# Shaping a nanobody against a DUF5615 protein

The target is a bacterial DUF5615 domain-containing protein, possibly just one domain of it.

Target sequence: MRILLDESLPKELQSEISGHDIRTVAEMGWSSLKNGDLLARSAGKFDVFLTADQNLRYQQNLSTLPVAVIVLAAKSNRIVDLRPLIPELLKAIAVLVPRTFSQIGD

Starting nanobody: QVQLVESGGGSVQAGGSLRLSCAASGSTGSIRFAGWFRQAPGKEREGVAALNTRSGSTYYANSVKGRFTVSLDNAKNTVYLQMNSLKPEDTALYYCAAHSFTSTAYLHVRVYDYWGQGTQVTVSA

Predicted structure:
């Protein structure tokens, strides 16, 4: 799957998640975009937008998402707190339904 | 590892009621959604009802709204499906299912990773 990694998540996730094409927002030159524009630009280029921003659920119309969104909700955004969520994240990616919103952790 | 065991299936006349139970065991603390699915002969498995185990929010297929109620007993780790005003078209094998993340795809078969063996419901005209 083609995964866009939001800047709210540590870049180290790229090496911790295998079997997928992972690009960062910075690598795409999209660091200045707001979430709505970021999601719109992702359509057709990525299968899923991966973020730690739990407020995205309230910012966006979840019935009209242009790309699937997965939120990682951990104690912090540090890799040590996110790593335990990776097995469940990989399951969610494997069963990904297009243009849906999912949250791993709470 | 989560194991799901359904019970409560059977035969009933149209207009009758049944209550299905789904007992969960194992690592149940990680479950975020539990749901009921059904498969009639010659048809694809379809979502019937789902429940968010944290918020208590419930979701229903349009074909069963107002007739079916999904509920959770946390003390028993058991999910129920109360089926009222049953119709012959409700005849199917009913499955309990669960998964460990939240998703807007809450009635979509694909997102559920734990499944029971199914319990038969037969509704006579």
């Amino acid at each position: 799957m083609r995964i866009l990694l939001d800047e709210s998540l540590p870049k180290e996730l790229q090496s911790e998640i295998s079997g997928h094409d992972i690009r960062t927002v910075a690598e795409m030159g999209w660091s200045s975009l707001k979430n709505g524009d970021l999601l719109a630009r992702s359509a057709g280029k990525f299968d899923v937008f991966l973020t730690a921003d739990q407020n995205l659920r309230y910012q966006q119309n979840l019935s009209t998402l242009p790309v699937a969104v997965i939120v990682l909700a951990a104690k912090s955004n540090r890799i040590v707190d996110l790593r335990p969520l990776i097995p469940e994240l990989l399951k969610a990616i494997a069963v990904l339904v297009p243009r849906t919103f999912s949250q791993i952790g709470d | 590892q989560v194991q799901l065991v359904e019970s409560g299936g059977g035969s009933v006349q149209a207009g009758g009621s049944l209550r299905l139970s789904c007992a969960a065991s194992g690592s149940t603390g990680s479950i975020r959604f539990a749901g009921w699915f059904r498969q009639a002969p010659g048809k694809e498995r379809e979502g019937v009802a789902a429940l968010n185990t944290r918020s208590g929010s419930t979701y229903y297929a349009n074909s069963v709204k107002g007739r079916f109620t999904v509920s959770l007993d946390n003390a028993k780790n058991t999910v129920y499906l109360q089926m009222n005003s049953l119709k012959p078209e409700d005849t199917a094998l009913y499955y309990c299912a669960a998964h460990s993340f939240t998703s807007t795809a809450y009635l979509h078969v694909r997102v559920y990773d734990y499944w029971g063996q199914g319990t038969q419901v037969t509704v006579s005209a």

The target's site comprises a helix carrying E88, K91, A92 and V95, a loop around V97, and a strand from F101 to I104. The binder meets it mainly through CDR3, while its R32 and R54 start out in salt bridges with target D106. Numbering is sequential along each chain, not by an antibody scheme.

Every structure and binding outcome here comes from computation, not experiment. Each step modifies the working design, the best so far.

## CDR3 along the helix and strand

Step 1. Binder S100 hydrogen-bonds to target E88, and binder S103 to target S102. Does S to V at position 100, with S to L at position 103, render the binder less effective?

Result: Yes, far less effective in the prediction. No reliable pose emerges. Losing two hydroxyls or adding bulk may be responsible, but neither substitution is isolated.

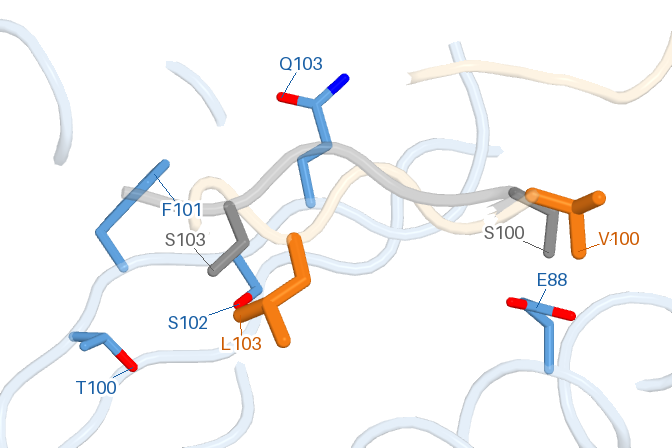
S to V at 100 and S to L at 103, overlaid on the earlier pose, with old side chains gray, new ones orange and target residues, including E88 and S102, blue. Here and below, any dashes link polar atoms that lie close in one sampled model; some don't hold up in repeat predictions, and the text doesn't count them.

Step 2. Binder F101 rests against target E88, A92, S102 and I104. How would you describe the impact of F to K at position 101?

Result: Most likely very negative for predicted binding. The complex cannot be placed confidently. A charged amine probably suits this partly nonpolar patch poorly, despite the nearby glutamate.

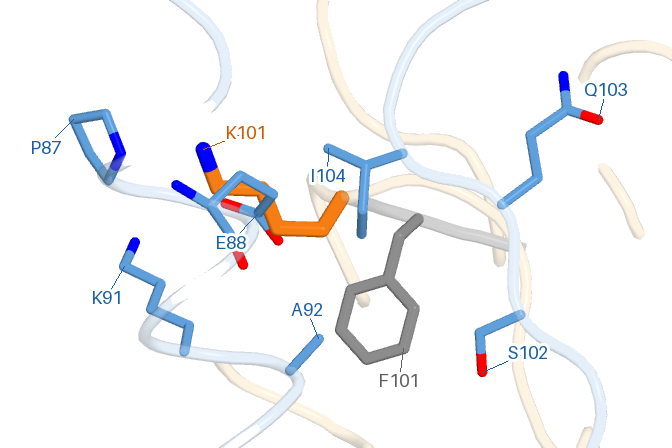
F to K at 101, overlaid on the earlier pose near target E88, A92 and I104.

Step 3. Binder S103 bonds to target S102, while binder Y114 grazes target K91. Is binding gained or reduced with S to R at position 103 and Y to E at position 114?

Result: Predicted binding is greatly reduced, with no dependable pose. Arginine may crowd the strand, though the glutamate could also contribute.

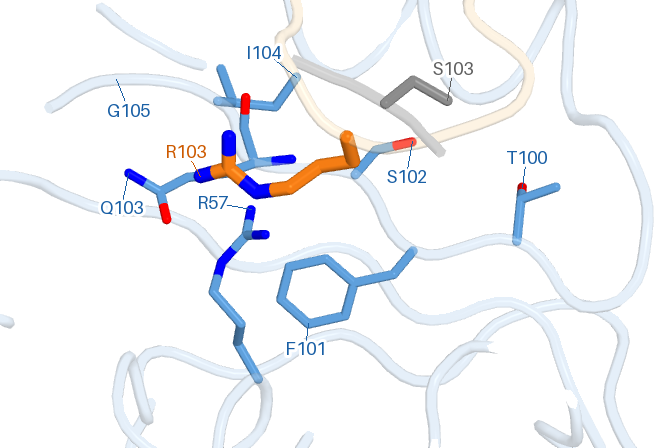
S to R at 103, overlaid on the earlier pose near target S102 and Q103.

## The strand and its neighbouring loop

Step 4. Binder T102 pairs backbone to backbone with target Q103, and binder V111 touches target V95. Does T to L at position 102, with V to M at position 111, outperform the working design?

Result: No, it is predicted to underperform. Leucine keeps the backbone bond and leans on target Q103, and methionine reaches target V95 and V97. However, binder T104 stops packing against target F101, which may outweigh those additions.

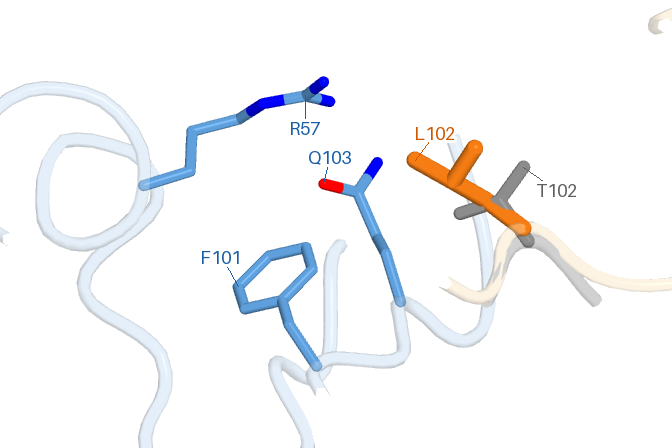
T to L at 102, with target R57, F101 and Q103.

Step 5. Binder T104 lies against target F101 and bonds to its backbone through both main chain and hydroxyl. Binder H108 touches target V97. Is T to M at position 104, with H to Y at position 108, a gain or a loss?

Result: Seemingly a large loss in modelled binding. The pose is uncertain, but methionine has no hydroxyl to offer the strand, a plausible part of the cost.

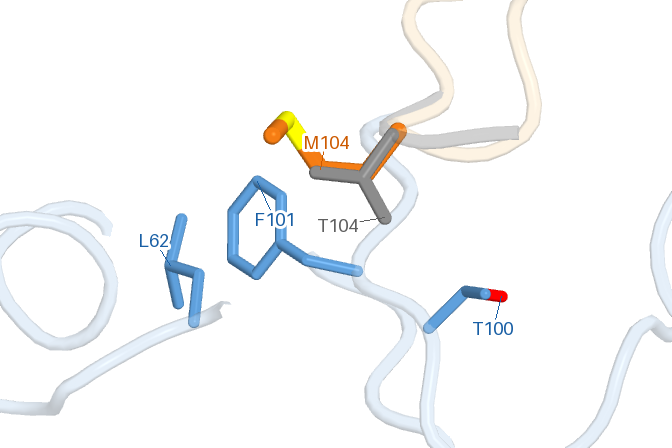
T to M at 104, with target L62, T100 and F101.

Step 6. Binder R110 hydrogen-bonds to the backbone of target V95 and lies across V95 and V97. Does R to L at position 110 make a poorer binder?

Result: Yes, a poorer one is predicted. Leucine only brushes target V95. Even beside valines, arginine's reach and hydrogen bonding apparently matter more than a greasy side chain.

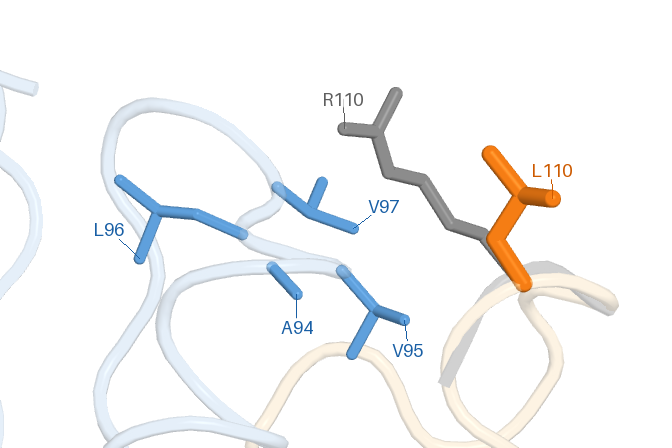
R to L at 110, with target A94 through V97.

Step 7. Binder F101 spans target E88, A92, S102 and I104. Does F to Y at position 101 render the binder less effective?

Result: No, it is predicted to be about equally effective. Tyrosine keeps the same partners, and binder S103 now also packs against target S102. The ring seems to be what counts. The working design keeps phenylalanine.

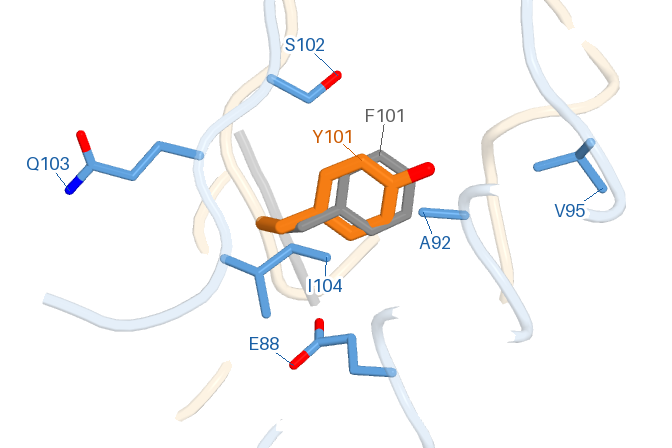
F to Y at 101, with target E88, A92, S102 and I104.

Step 8. Binder T104 bonds to target F101, and binder H108 meets target V97. How would you describe the impact of T to V at position 104 with H to E at position 108?

Result: Most likely strongly negative, as computed, and no trustworthy pose results. Valine mimics threonine's shape without its hydroxyl, while glutamate would put charge beside a nonpolar residue. Either could hurt.

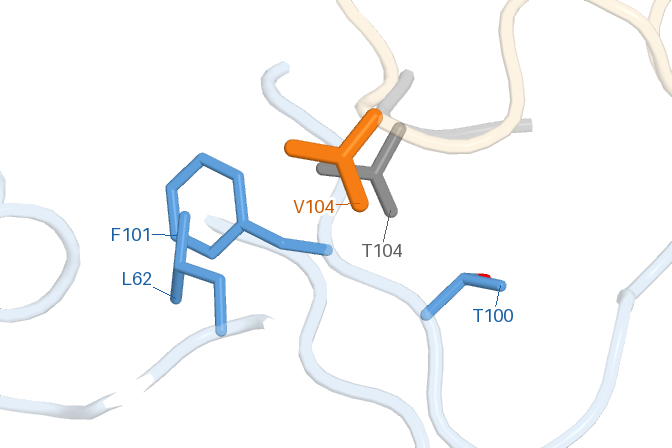
T to V at 104, with target L62, T100 and F101.

Step 9. Binder T102 holds target Q103 through its backbone. Is binding gained or reduced with T to R at position 102?

Result: Reduced, in the prediction. Arginine keeps that bond and rests on Q103, but it approaches target R57, and the positive charges probably repel.

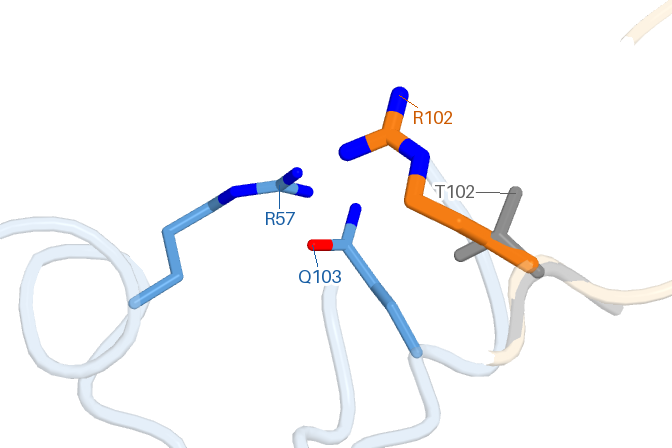
T to R at 102, with target R57 and Q103.

Step 10. The ring of binder F101 contacts both helix and strand, including target A92 and I104. Does F to I at position 101 outperform the working design?

Result: No, it is predicted to underperform badly, without a convincing pose. Hydrophobicity alone seems insufficient, since a short, branched side chain cannot copy a flat ring.

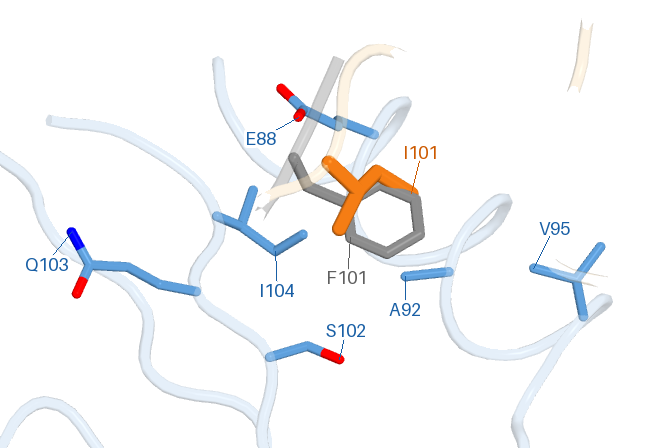
F to I at 101, with target E88, A92 and I104.

Step 11. Binder S100 bonds to target E88, and binder T102 to the backbone of target Q103. Is S to T at position 100, with T to W at position 102, a gain or a loss?

Result: Seemingly a gain in predicted binding, and both substitutions enter the working design. The new threonine bonds to target E88 and K91. Tryptophan keeps the backbone bond and covers target F101 and Q103, while binder T104 gains contact with target L62. A broad, uncharged ring may suit this surface better than leucine or arginine, though the credit cannot be divided between the substitutions.

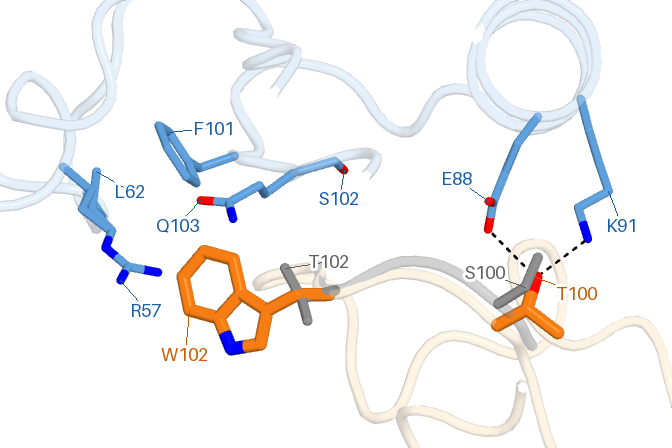
S to T at 100 and T to W at 102, with target E88, K91, F101 and Q103.

Step 12. Binder S103 now both bonds to and presses against target S102. Does S to G at position 103 make a poorer binder?

Result: No, a better one is predicted, and glycine is carried forward. It only skims target F101 and S102. Binder T100 loses its bond to target E88, and binder W102 its packing against target Q103. These contacts do not explain the gain; perhaps glycine lets the backbone settle more comfortably.

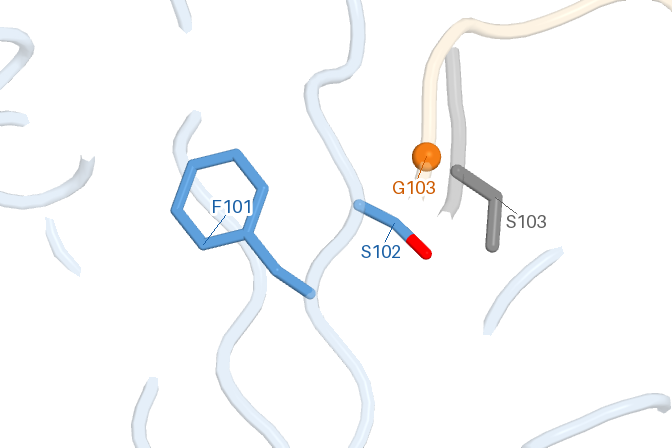
S to G at 103, with target F101 and S102.

## Around target V97

Step 13. Binder H108 sits against target V97. Does H to Y at position 108, alone, render the binder less effective?

Result: Yes, less effective as modelled. Tyrosine still touches V97, but binder R110 loses a bond it makes in the working design to the backbone of target L96. The larger ring may nudge that arginine aside.

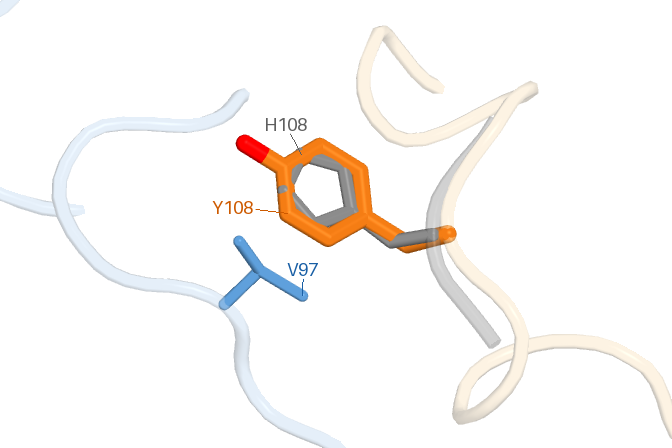
H to Y at 108, with target V97.

Step 14. Binder H99 has no consistent target contact, while binder H108 touches target V97. How would you describe the impact of H to A at position 99 with H to Y at position 108?

Result: Most likely very negative for computed binding, with no settled pose. This is a larger loss than tyrosine alone causes, suggesting that H99 helps support CDR3's shape.

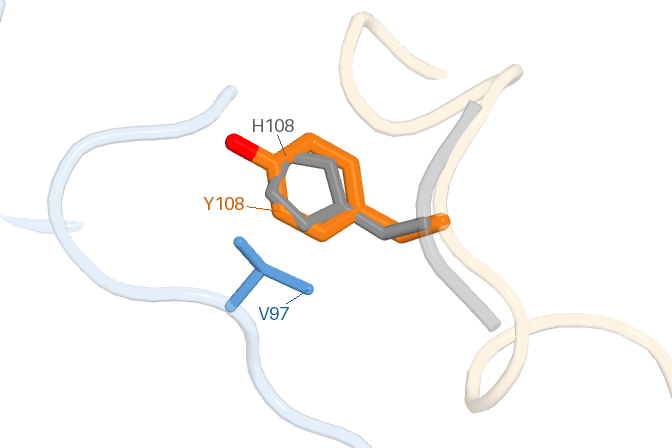
H to Y at 108, beside target V97.

Step 15. Binder A105 nestles against target V97 and T100. Is binding gained or reduced with A to G at position 105?

Result: Predicted binding is sharply reduced. Glycine scarcely reaches target T100 and F101. Binder R110 also loses its bonds to the backbone of target A94 and V95, and its packing against V95. Alanine's methyl group apparently helps seat this whole stretch.

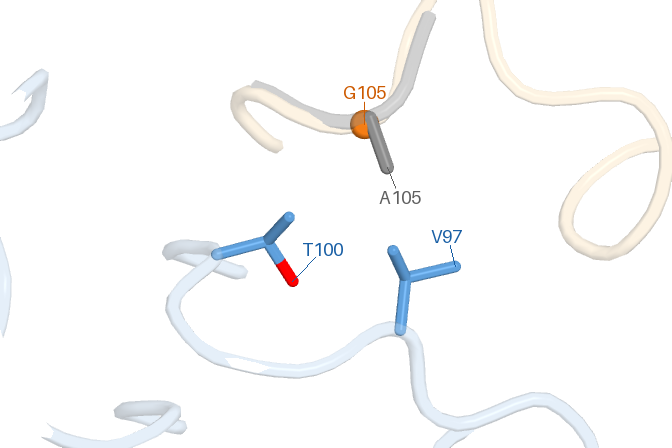
A to G at 105, with target V97 and T100.

Step 16. Binder G103 skims target F101 and S102, and binder H108 meets target V97. Does G to S at position 103, with H to Y at position 108, outperform the working design?

Result: No, it is expected to underperform. Serine regains its hold on target S102, the other contacts lost in step 12 return, and tyrosine touches V97. Yet binder A105 loses target T100, and binder R110 its bond to target L96. Restored contacts apparently do not offset the disturbance at the loop.

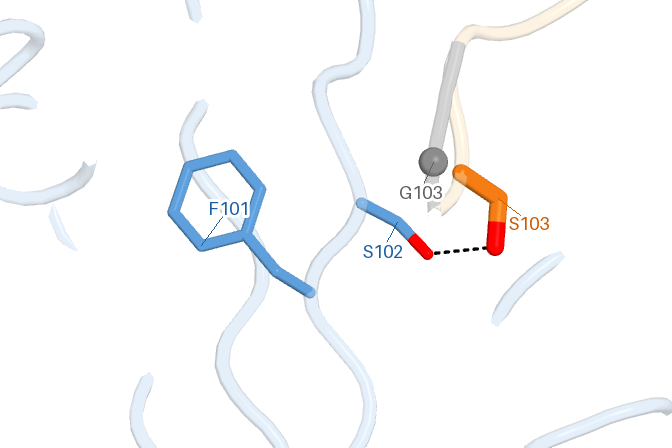
G to S at 103, with target F101 and S102.

Step 17. Binder L107 makes no lasting target contact, and neighbouring H108 touches target V97. Is L to F at position 107, with H to Y at position 108, a gain or a loss?

Result: Seemingly a loss in predicted binding. Phenylalanine finds no steady partner, and tyrosine stays on V97. Binder T100 regains its bond to target E88, but binder R110 again loses target L96, probably because of the tyrosine.

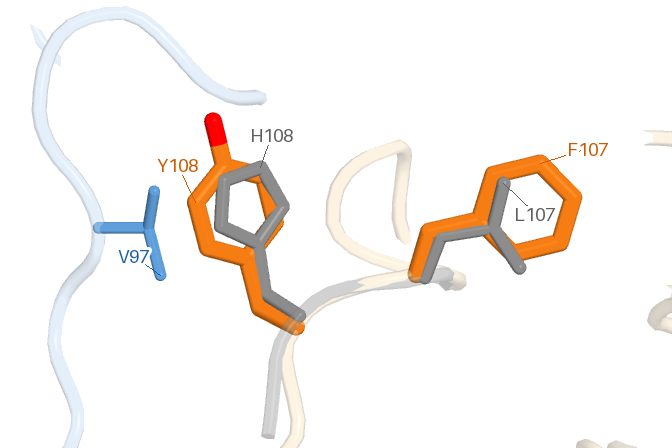
L to F at 107 and H to Y at 108, with target V97.

Step 18. Binder A105 touches target V97 and T100, whereas binder V109 has no regular target partner. Does A to G at position 105, with V to T at position 109, make a poorer binder?

Result: Yes, a far poorer one is predicted, with no reliable placement. The glycine is already very costly alone, so threonine's effect is unclear.

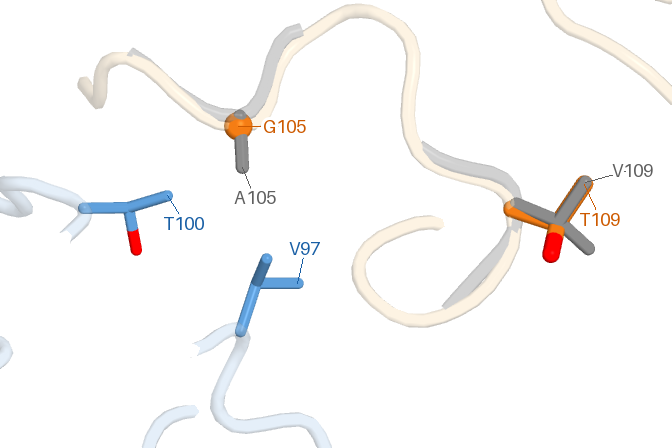
A to G at 105 and V to T at 109, with target V97 and T100.

## The whole interface

The best design comes from step 12 and carries S to T at position 100, T to W at position 102 and S to G at position 103. Its predicted binding is far better than the starting design's, with moderate confidence in the modelled interface.

Final sequence: QVQLVESGGGSVQAGGSLRLSCAASGSTGSIRFAGWFRQAPGKEREGVAALNTRSGSTYYANSVKGRFTVSLDNAKNTVYLQMNSLKPEDTALYYCAAHTFWGTAYLHVRVYDYWGQGTQVTVSA

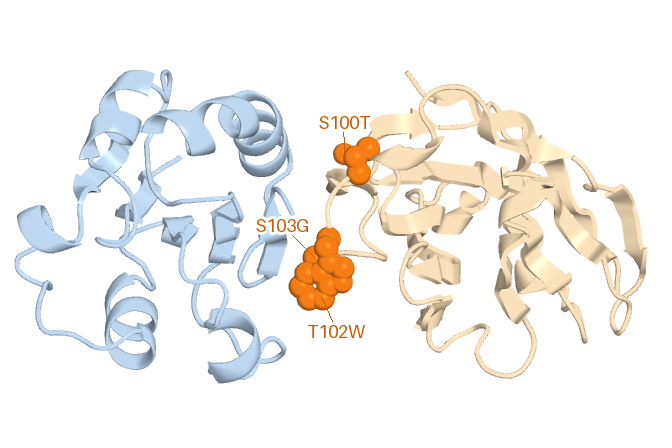
The final complex, with the target pale blue, the binder pale orange and side chains that differ from the start as orange spheres.

Along the target's strand, the predictions favor backbone pairing from binder positions 102 and 104, with phenylalanine or tyrosine at 101 bridging to the helix. They prefer glycine at 103 and retain threonine at 104, whose hydroxyl bonds to the strand. Tryptophan at 102, finally resting on target R57 and F101, is favored together with threonine at 100. That threonine bonds to target K91, which also forms a salt bridge with binder D113.

Around target V95 and V97, they favor a binder with a small methyl group at 105, histidine at 108 and arginine at 110 to reach the backbone of target A94, V95 and L96. Binder V111 adds nonpolar contact, and H99 seems worth keeping as support.

The predictions argue against lysine or isoleucine at binder position 101, positive charge at 102, glycine at 105, tyrosine at 108 and leucine at 110. Bulk at 103 and loss of the hydroxyl at 104 also look risky, though both appear only in paired substitutions.